# A nanobody against a TusA family sulfurtransferase

The binder covered a mostly helical surface of its target, a sulfurtransferase TusA family protein from the FCB group. This surface held several methionines and lysines, a tryptophan and a proline from an adjoining loop. The binder was a nanobody (VHH) of 124 residues, numbered sequentially along the chain rather than by an antibody scheme.

Target sequence: MEIKMTLDCKGLSCPMPMMKVAKAMKELNVGEVLEMFGTDPGTKTDLPNWCEKTGNQLIECTDLEGGITKMLIQKA

Starting nanobody: QVKLEESGGGSVQTGGSLRLTCAASGRTSSTEAMGWFRQAPGKEREFVSGIVFELLVIGYADSVKGRFTISRDNAKNTVDLQMNSLKPEDTAIYYCAATLDRDPFMRVDRMDYWGQGTQVTVSS

Predicted starting complex, target first:
């Protein structure tokens, strides 16, 4: 799996992680993958909901050390 | 210039519900986001919920997530905040705010327009 773009959203609170994800996804083509790192627990709920509304696919949600979550989203 | 008018505030008991409405008028076509903030006595004004229109992003403060729902009616140019399962901690003046910023940042210092505020009081 190749990552087209990586976003650093660590330290950002709602709604900023979702804002950055949504803007970045506009620049991706169908099938390309966005990687995002964040620390806001609310994003784990917000991102799947956003994907459902927009048709994009949440591929991975992985908890890392230090309260960091890695998320992979594929453009639909 | 955009004008924001809030309505729907009032008093309810713990566990009750209220629905706030913010009506936008004027040059509203340039507005990129709208949201609700609140200020309790002795506290700073804080973000409650917001909608970023073109990006379809909706946000909630952690303290209200699951209890409050924000919605937009494009035809009426209104944004509503449905507040369920209200607690005394939700007592505050609720303000509607809007920004024209193409990179909306839902913080008090980044909003371009504010309503006058509507009081919500939740009794024990």

Every structure and binding outcome described here was computed, not measured. In each round, a script mutated the best design so far, called the parent sequence, and the variant was compared with it.

## Round 1: L55Y

L55Y, in CDR2, weakened predicted binding. The binder's L55 had nestled against target M19, A22 and K23, with a backbone hydrogen bond to target W50. The tyrosine variant could not be placed reliably, but its rigid, polar-tipped ring may have fitted less well than the compact leucine. The parent sequence was kept.

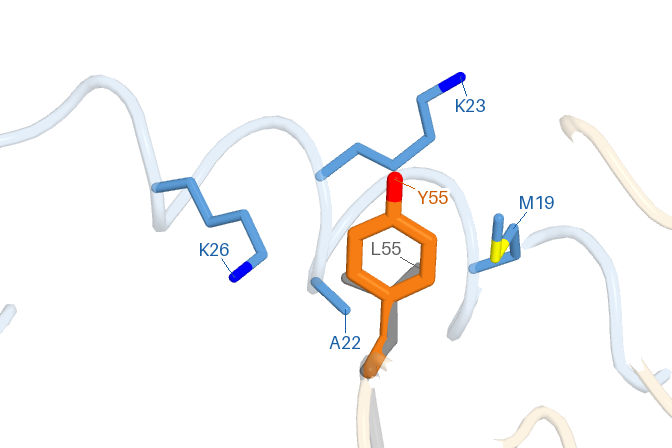
L55Y beside target M19, A22, K23 and K26, with the old side chain gray, the new one orange and target residues blue. Each close-up shows one of several predicted models, with close polar atoms joined by dashes; a bond that most other predictions lack is treated as absent in the text.

## Round 2: V57L

With V57L, also in CDR2, the nanobody was less likely to bind, by the model. Binder V57 had rested on target M18, and the variant's position was uncertain. Leucine is also hydrophobic but longer and differently branched, so shape may have been the problem. Valine stayed.

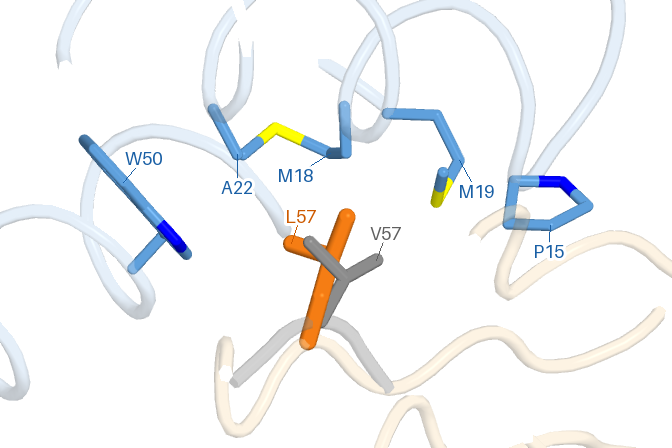
V57L overlaid on the earlier pose, near target P15, M18, M19, A22 and W50.

## Round 3: F105Y

F105Y, in CDR3, left predicted binding about the same. The binder's phenylalanine had lain against target M16. The added hydroxyl seemed tolerated, although the variant's binding mode was too uncertain to show where it went. The mutation was not carried forward.

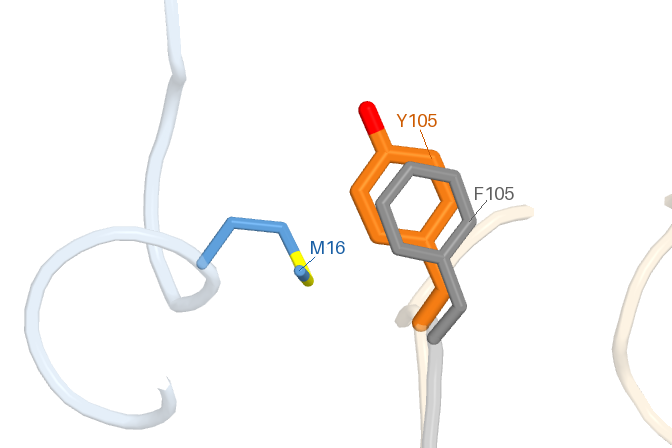
F105Y with target M16.

## Round 4: V57F

Predicted binding was reduced by V57F. An aromatic ring replaced the small binder side chain that had touched target M18, and no dependable complex emerged. Together with V57L, this suggested limited room at position 57, and valine was retained.

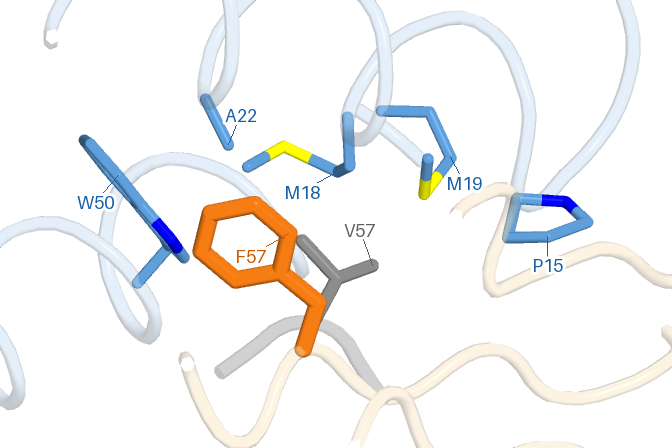
V57F overlaid on the earlier pose, near target P15, M18, M19, A22 and W50.

## Round 5: R102E+M111Q

The CDR3 pair R102E+M111Q improved predicted binding. Binder R102 had only grazed target K23, another positive residue, whereas E102 formed a salt bridge with it and leaned on target M19. Neither methionine nor glutamine at binder position 111 touched the target consistently.

Other contacts shifted too. Binder F105 gained contact with target P15, while binder P104 left target M19. In the framework, D62 no longer sat near the like-charged target D40, and K65 lost its salt bridge to target D46. The charge reversal made chemical sense, but this round could not divide the credit between the mutations. Both entered the parent sequence.

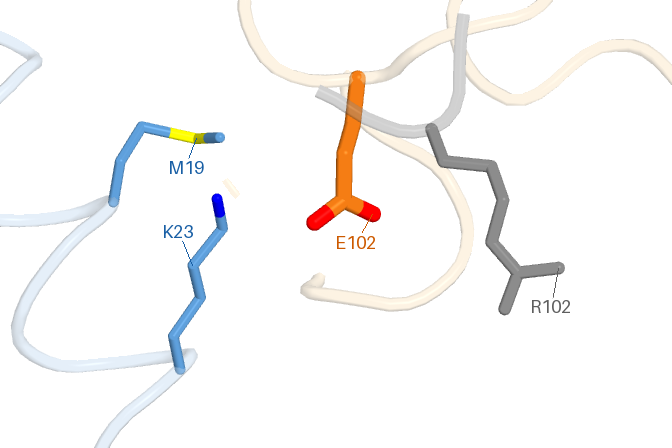
R102E with target M19 and K23, the old binder overlaid on the new pose.

## Round 6: D103S

D103S made the nanobody much less likely to bind, by the model. In CDR3, D103 had formed a salt bridge with target K23, which the short, neutral serine could not reproduce. The variant had no reliable placement, but the lost charge pairing was a plausible cause, even with binder E102 next door. Aspartate was kept.

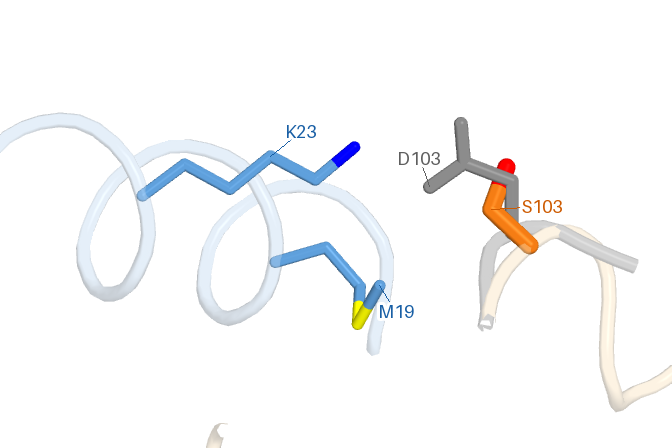
D103S overlaid on the earlier pose, near target M19 and K23.

## Round 7: L56Y+E102F

Combining L56Y in CDR2 with E102F in CDR3 gave far weaker predicted binding. Binder L56 had contacted target T54 and hydrogen-bonded through its backbone to target K53, while binder E102 had met target M19 and paired with K23. The variant's arrangement was unresolved. Added bulk at either site or the loss of a negative charge could have been responsible, and neither mutation was kept.

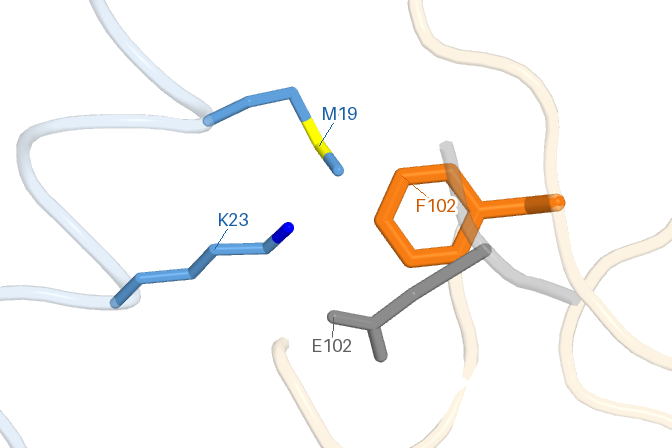
E102F overlaid on the earlier pose, near target M19 and K23.

## Round 8: L55K

L55K sharply reduced predicted binding. It put a positive charge where the binder's leucine had fitted against target M19, A22 and K23. The model did not settle on a complex, but a lysine there would probably be costly to bury and repelled by the target's own lysines. Leucine remained.

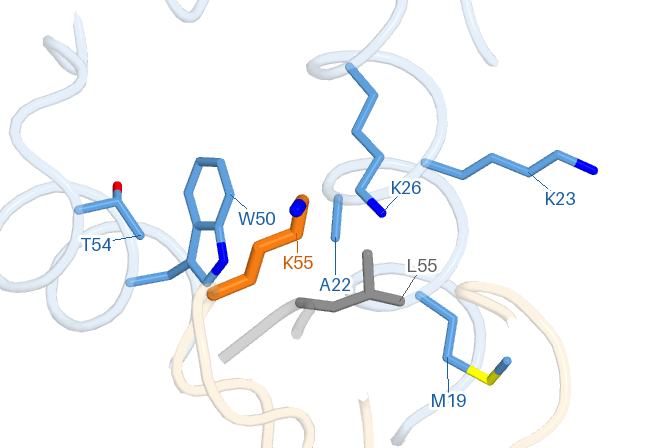
L55K among target M19, A22, K23, K26, W50 and T54.

## Round 9: L56D

After L56D, predicted binding was essentially unchanged. The binder's leucine had touched target T54 and made a backbone hydrogen bond to target K53. Aspartate instead lay against K53 and formed a salt bridge with it. The new interactions may simply have offset the old ones, and the parent sequence stood.

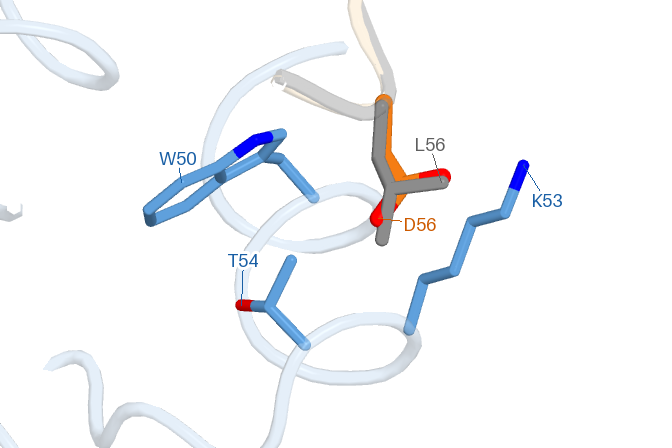
L56D with target W50, K53 and T54.

## Round 10: F105W

The F105W variant was less likely to bind, by the model. In the parent sequence, binder F105 now sat against target P15 and M19. The tryptophan variant could not be positioned with confidence. Since tyrosine had been tolerated earlier, the larger double ring may have exceeded the available space. Phenylalanine stayed.

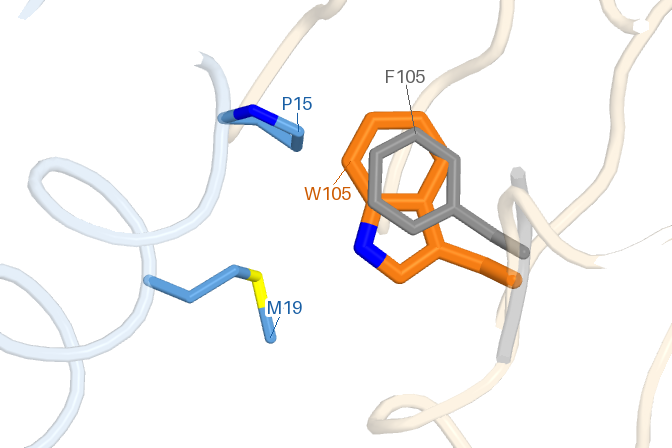
F105W with target P15 and M19.

## Round 11: L55F

Predicted binding fell steeply with L55F. Binder L55 had still held its place against target M19, A22 and K23 and its backbone bond to W50, whereas the variant's placement was doubtful. Phenylalanine has no hydroxyl or charge, so hydrophobic character alone was apparently not enough at this site. The mutation was dropped.

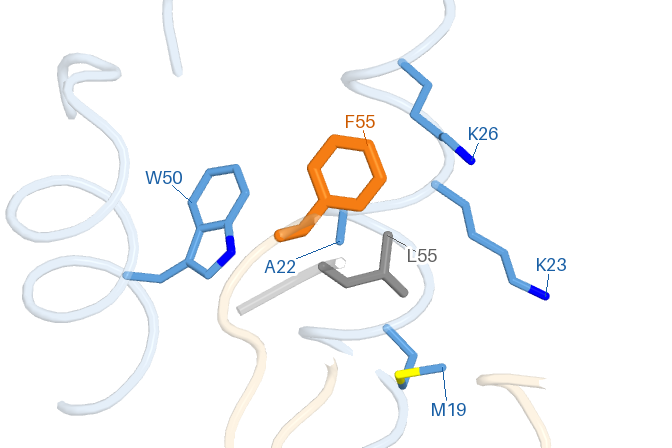
L55F among target M19, A22, K23, K26 and W50.

## Round 12: L55Y+I58V

L55Y+I58V, both in CDR2, left predicted binding much weaker. The tyrosine again replaced the binder leucine that had met target M19, A22 and K23. The valine shortened binder I58, which had only brushed target P15 and K53. No trustworthy complex was obtained. Round 1 made the tyrosine a likely contributor, but the effect of I58V alone was unknown. Both were discarded.

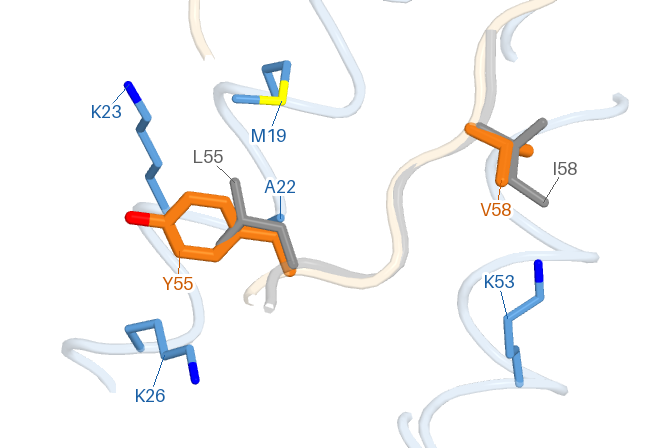
L55Y+I58V with target M19, A22, K23, K26 and K53.

## Round 13: I58E

With I58E, predicted binding was much stronger. The binder's isoleucine had made only marginal contact with target P15 and K53, while glutamate formed a salt bridge with K53. Unlike L56D, this mutation reached that lysine without giving up a well-engaged side chain, which may explain the different result. It joined the parent sequence.

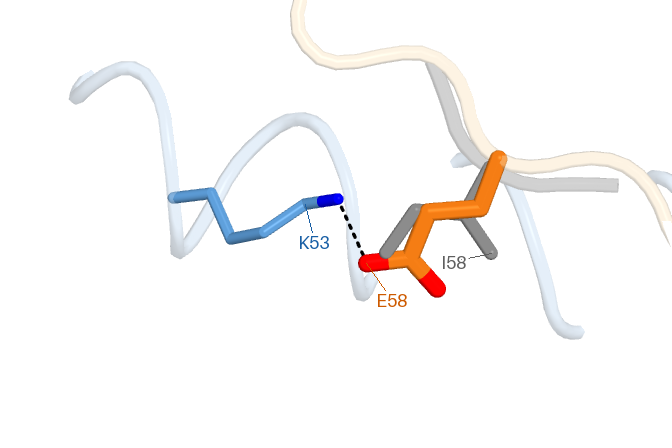
I58E with target K53.

## Round 14: Q111M

Q111M, which restored the original CDR3 residue, greatly reduced predicted binding. Neither side chain had a lasting contact with the target, so the contacts did not explain the result. An effect on the shape of CDR3 was one possibility. The reversion showed that glutamine mattered to the prediction in this background, and cautioned against crediting round 5 to R102E alone. Q111 was kept.

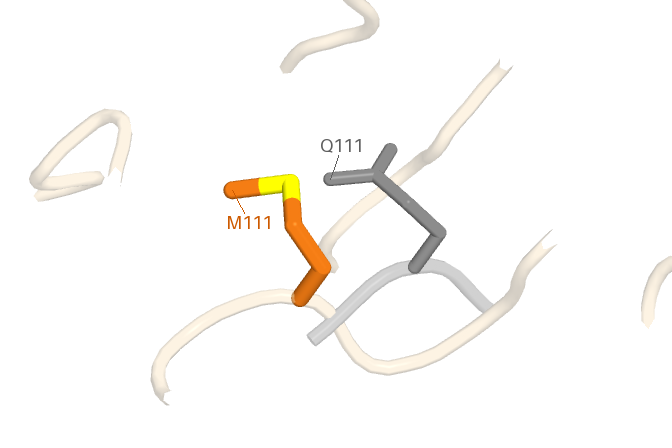
Q111M, with no target residue close enough to be drawn.

## Round 15: S30G

S30G, in CDR1, made no appreciable difference to predicted binding. Neither the binder's serine nor the glycine engaged the target steadily, consistent with a position outside the interface. The parent sequence kept its serine.

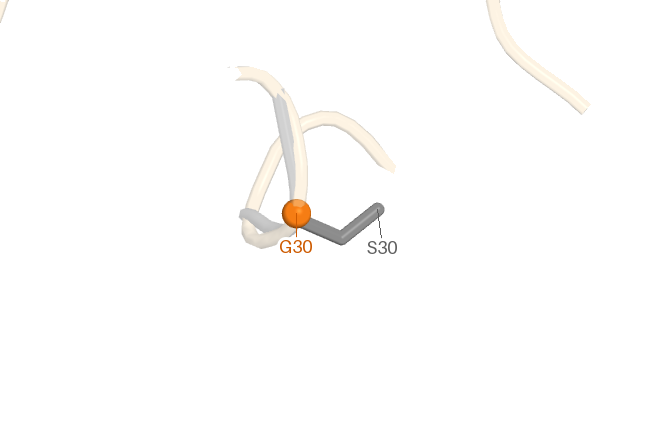
S30G, with no target residue close enough to be drawn.

## Round 16: P104L

P104L made the nanobody more likely to bind, by the model. This CDR3 position had no stable target contact before or after, so the contacts offered no explanation. Replacing proline frees the backbone, which may have let the neighboring binder residues settle more favorably. The mutation was carried forward.

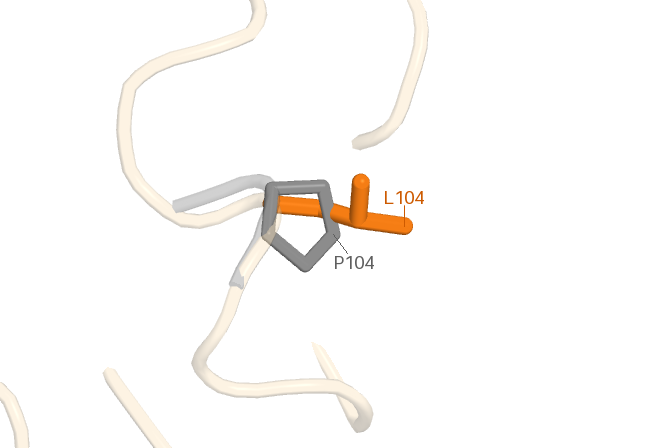
P104L, with no target residue close enough to be drawn.

## The overall best design

The best design carried I58E+R102E+P104L+M111Q, and its predicted binding was far stronger than that of the starting nanobody.

Final nanobody: QVKLEESGGGSVQTGGSLRLTCAASGRTSSTEAMGWFRQAPGKEREFVSGIVFELLVEGYADSVKGRFTISRDNAKNTVDLQMNSLKPEDTAIYYCAATLDEDLFMRVDRQDYWGQGTQVTVSS

Its interface was modelled with confidence. In CDR2, V52 contacted target M19, V57 contacted M18 and M19, and L55 lay against M19, A22 and K23. Binder L56 touched target T54, and the backbones of L55 and L56 hydrogen-bonded to target W50 and K53, respectively. In CDR3, F105 and M106 both met target P15.

Salt bridges joined binder E54 to target K26, E58 to K53 and D103 to K23, and the framework's K65 was again paired with target D46. Binder E102 no longer showed its earlier contacts.

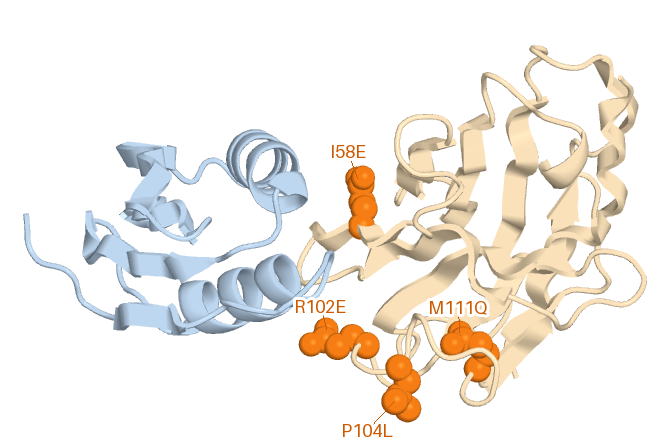
The whole final complex, with the target pale blue, the binder pale orange and the side chains that differ from the start as orange spheres.

## What this target wants from a binder

The predictions favored compact aliphatic side chains against the target's methionine-rich patch, above all leucine at binder position 55 and valine at 57. Phenylalanine at 105 suited the area around target P15, with tyrosine tolerated in an earlier background. For the surrounding lysines, they favored acidic partners, most clearly glutamate at 58 for target K53 and aspartate at 103 for K23. Glutamate at 102 had less direct support, and position 56 accepted leucine or aspartate. Glutamine at 111 and leucine at 104 were preferred despite lacking steady target contact.

The changes to avoid, by the model, were aromatic rings or lysine at 55, larger side chains at 57, tryptophan at 105, loss of the charge at 103 and a return to methionine at 111.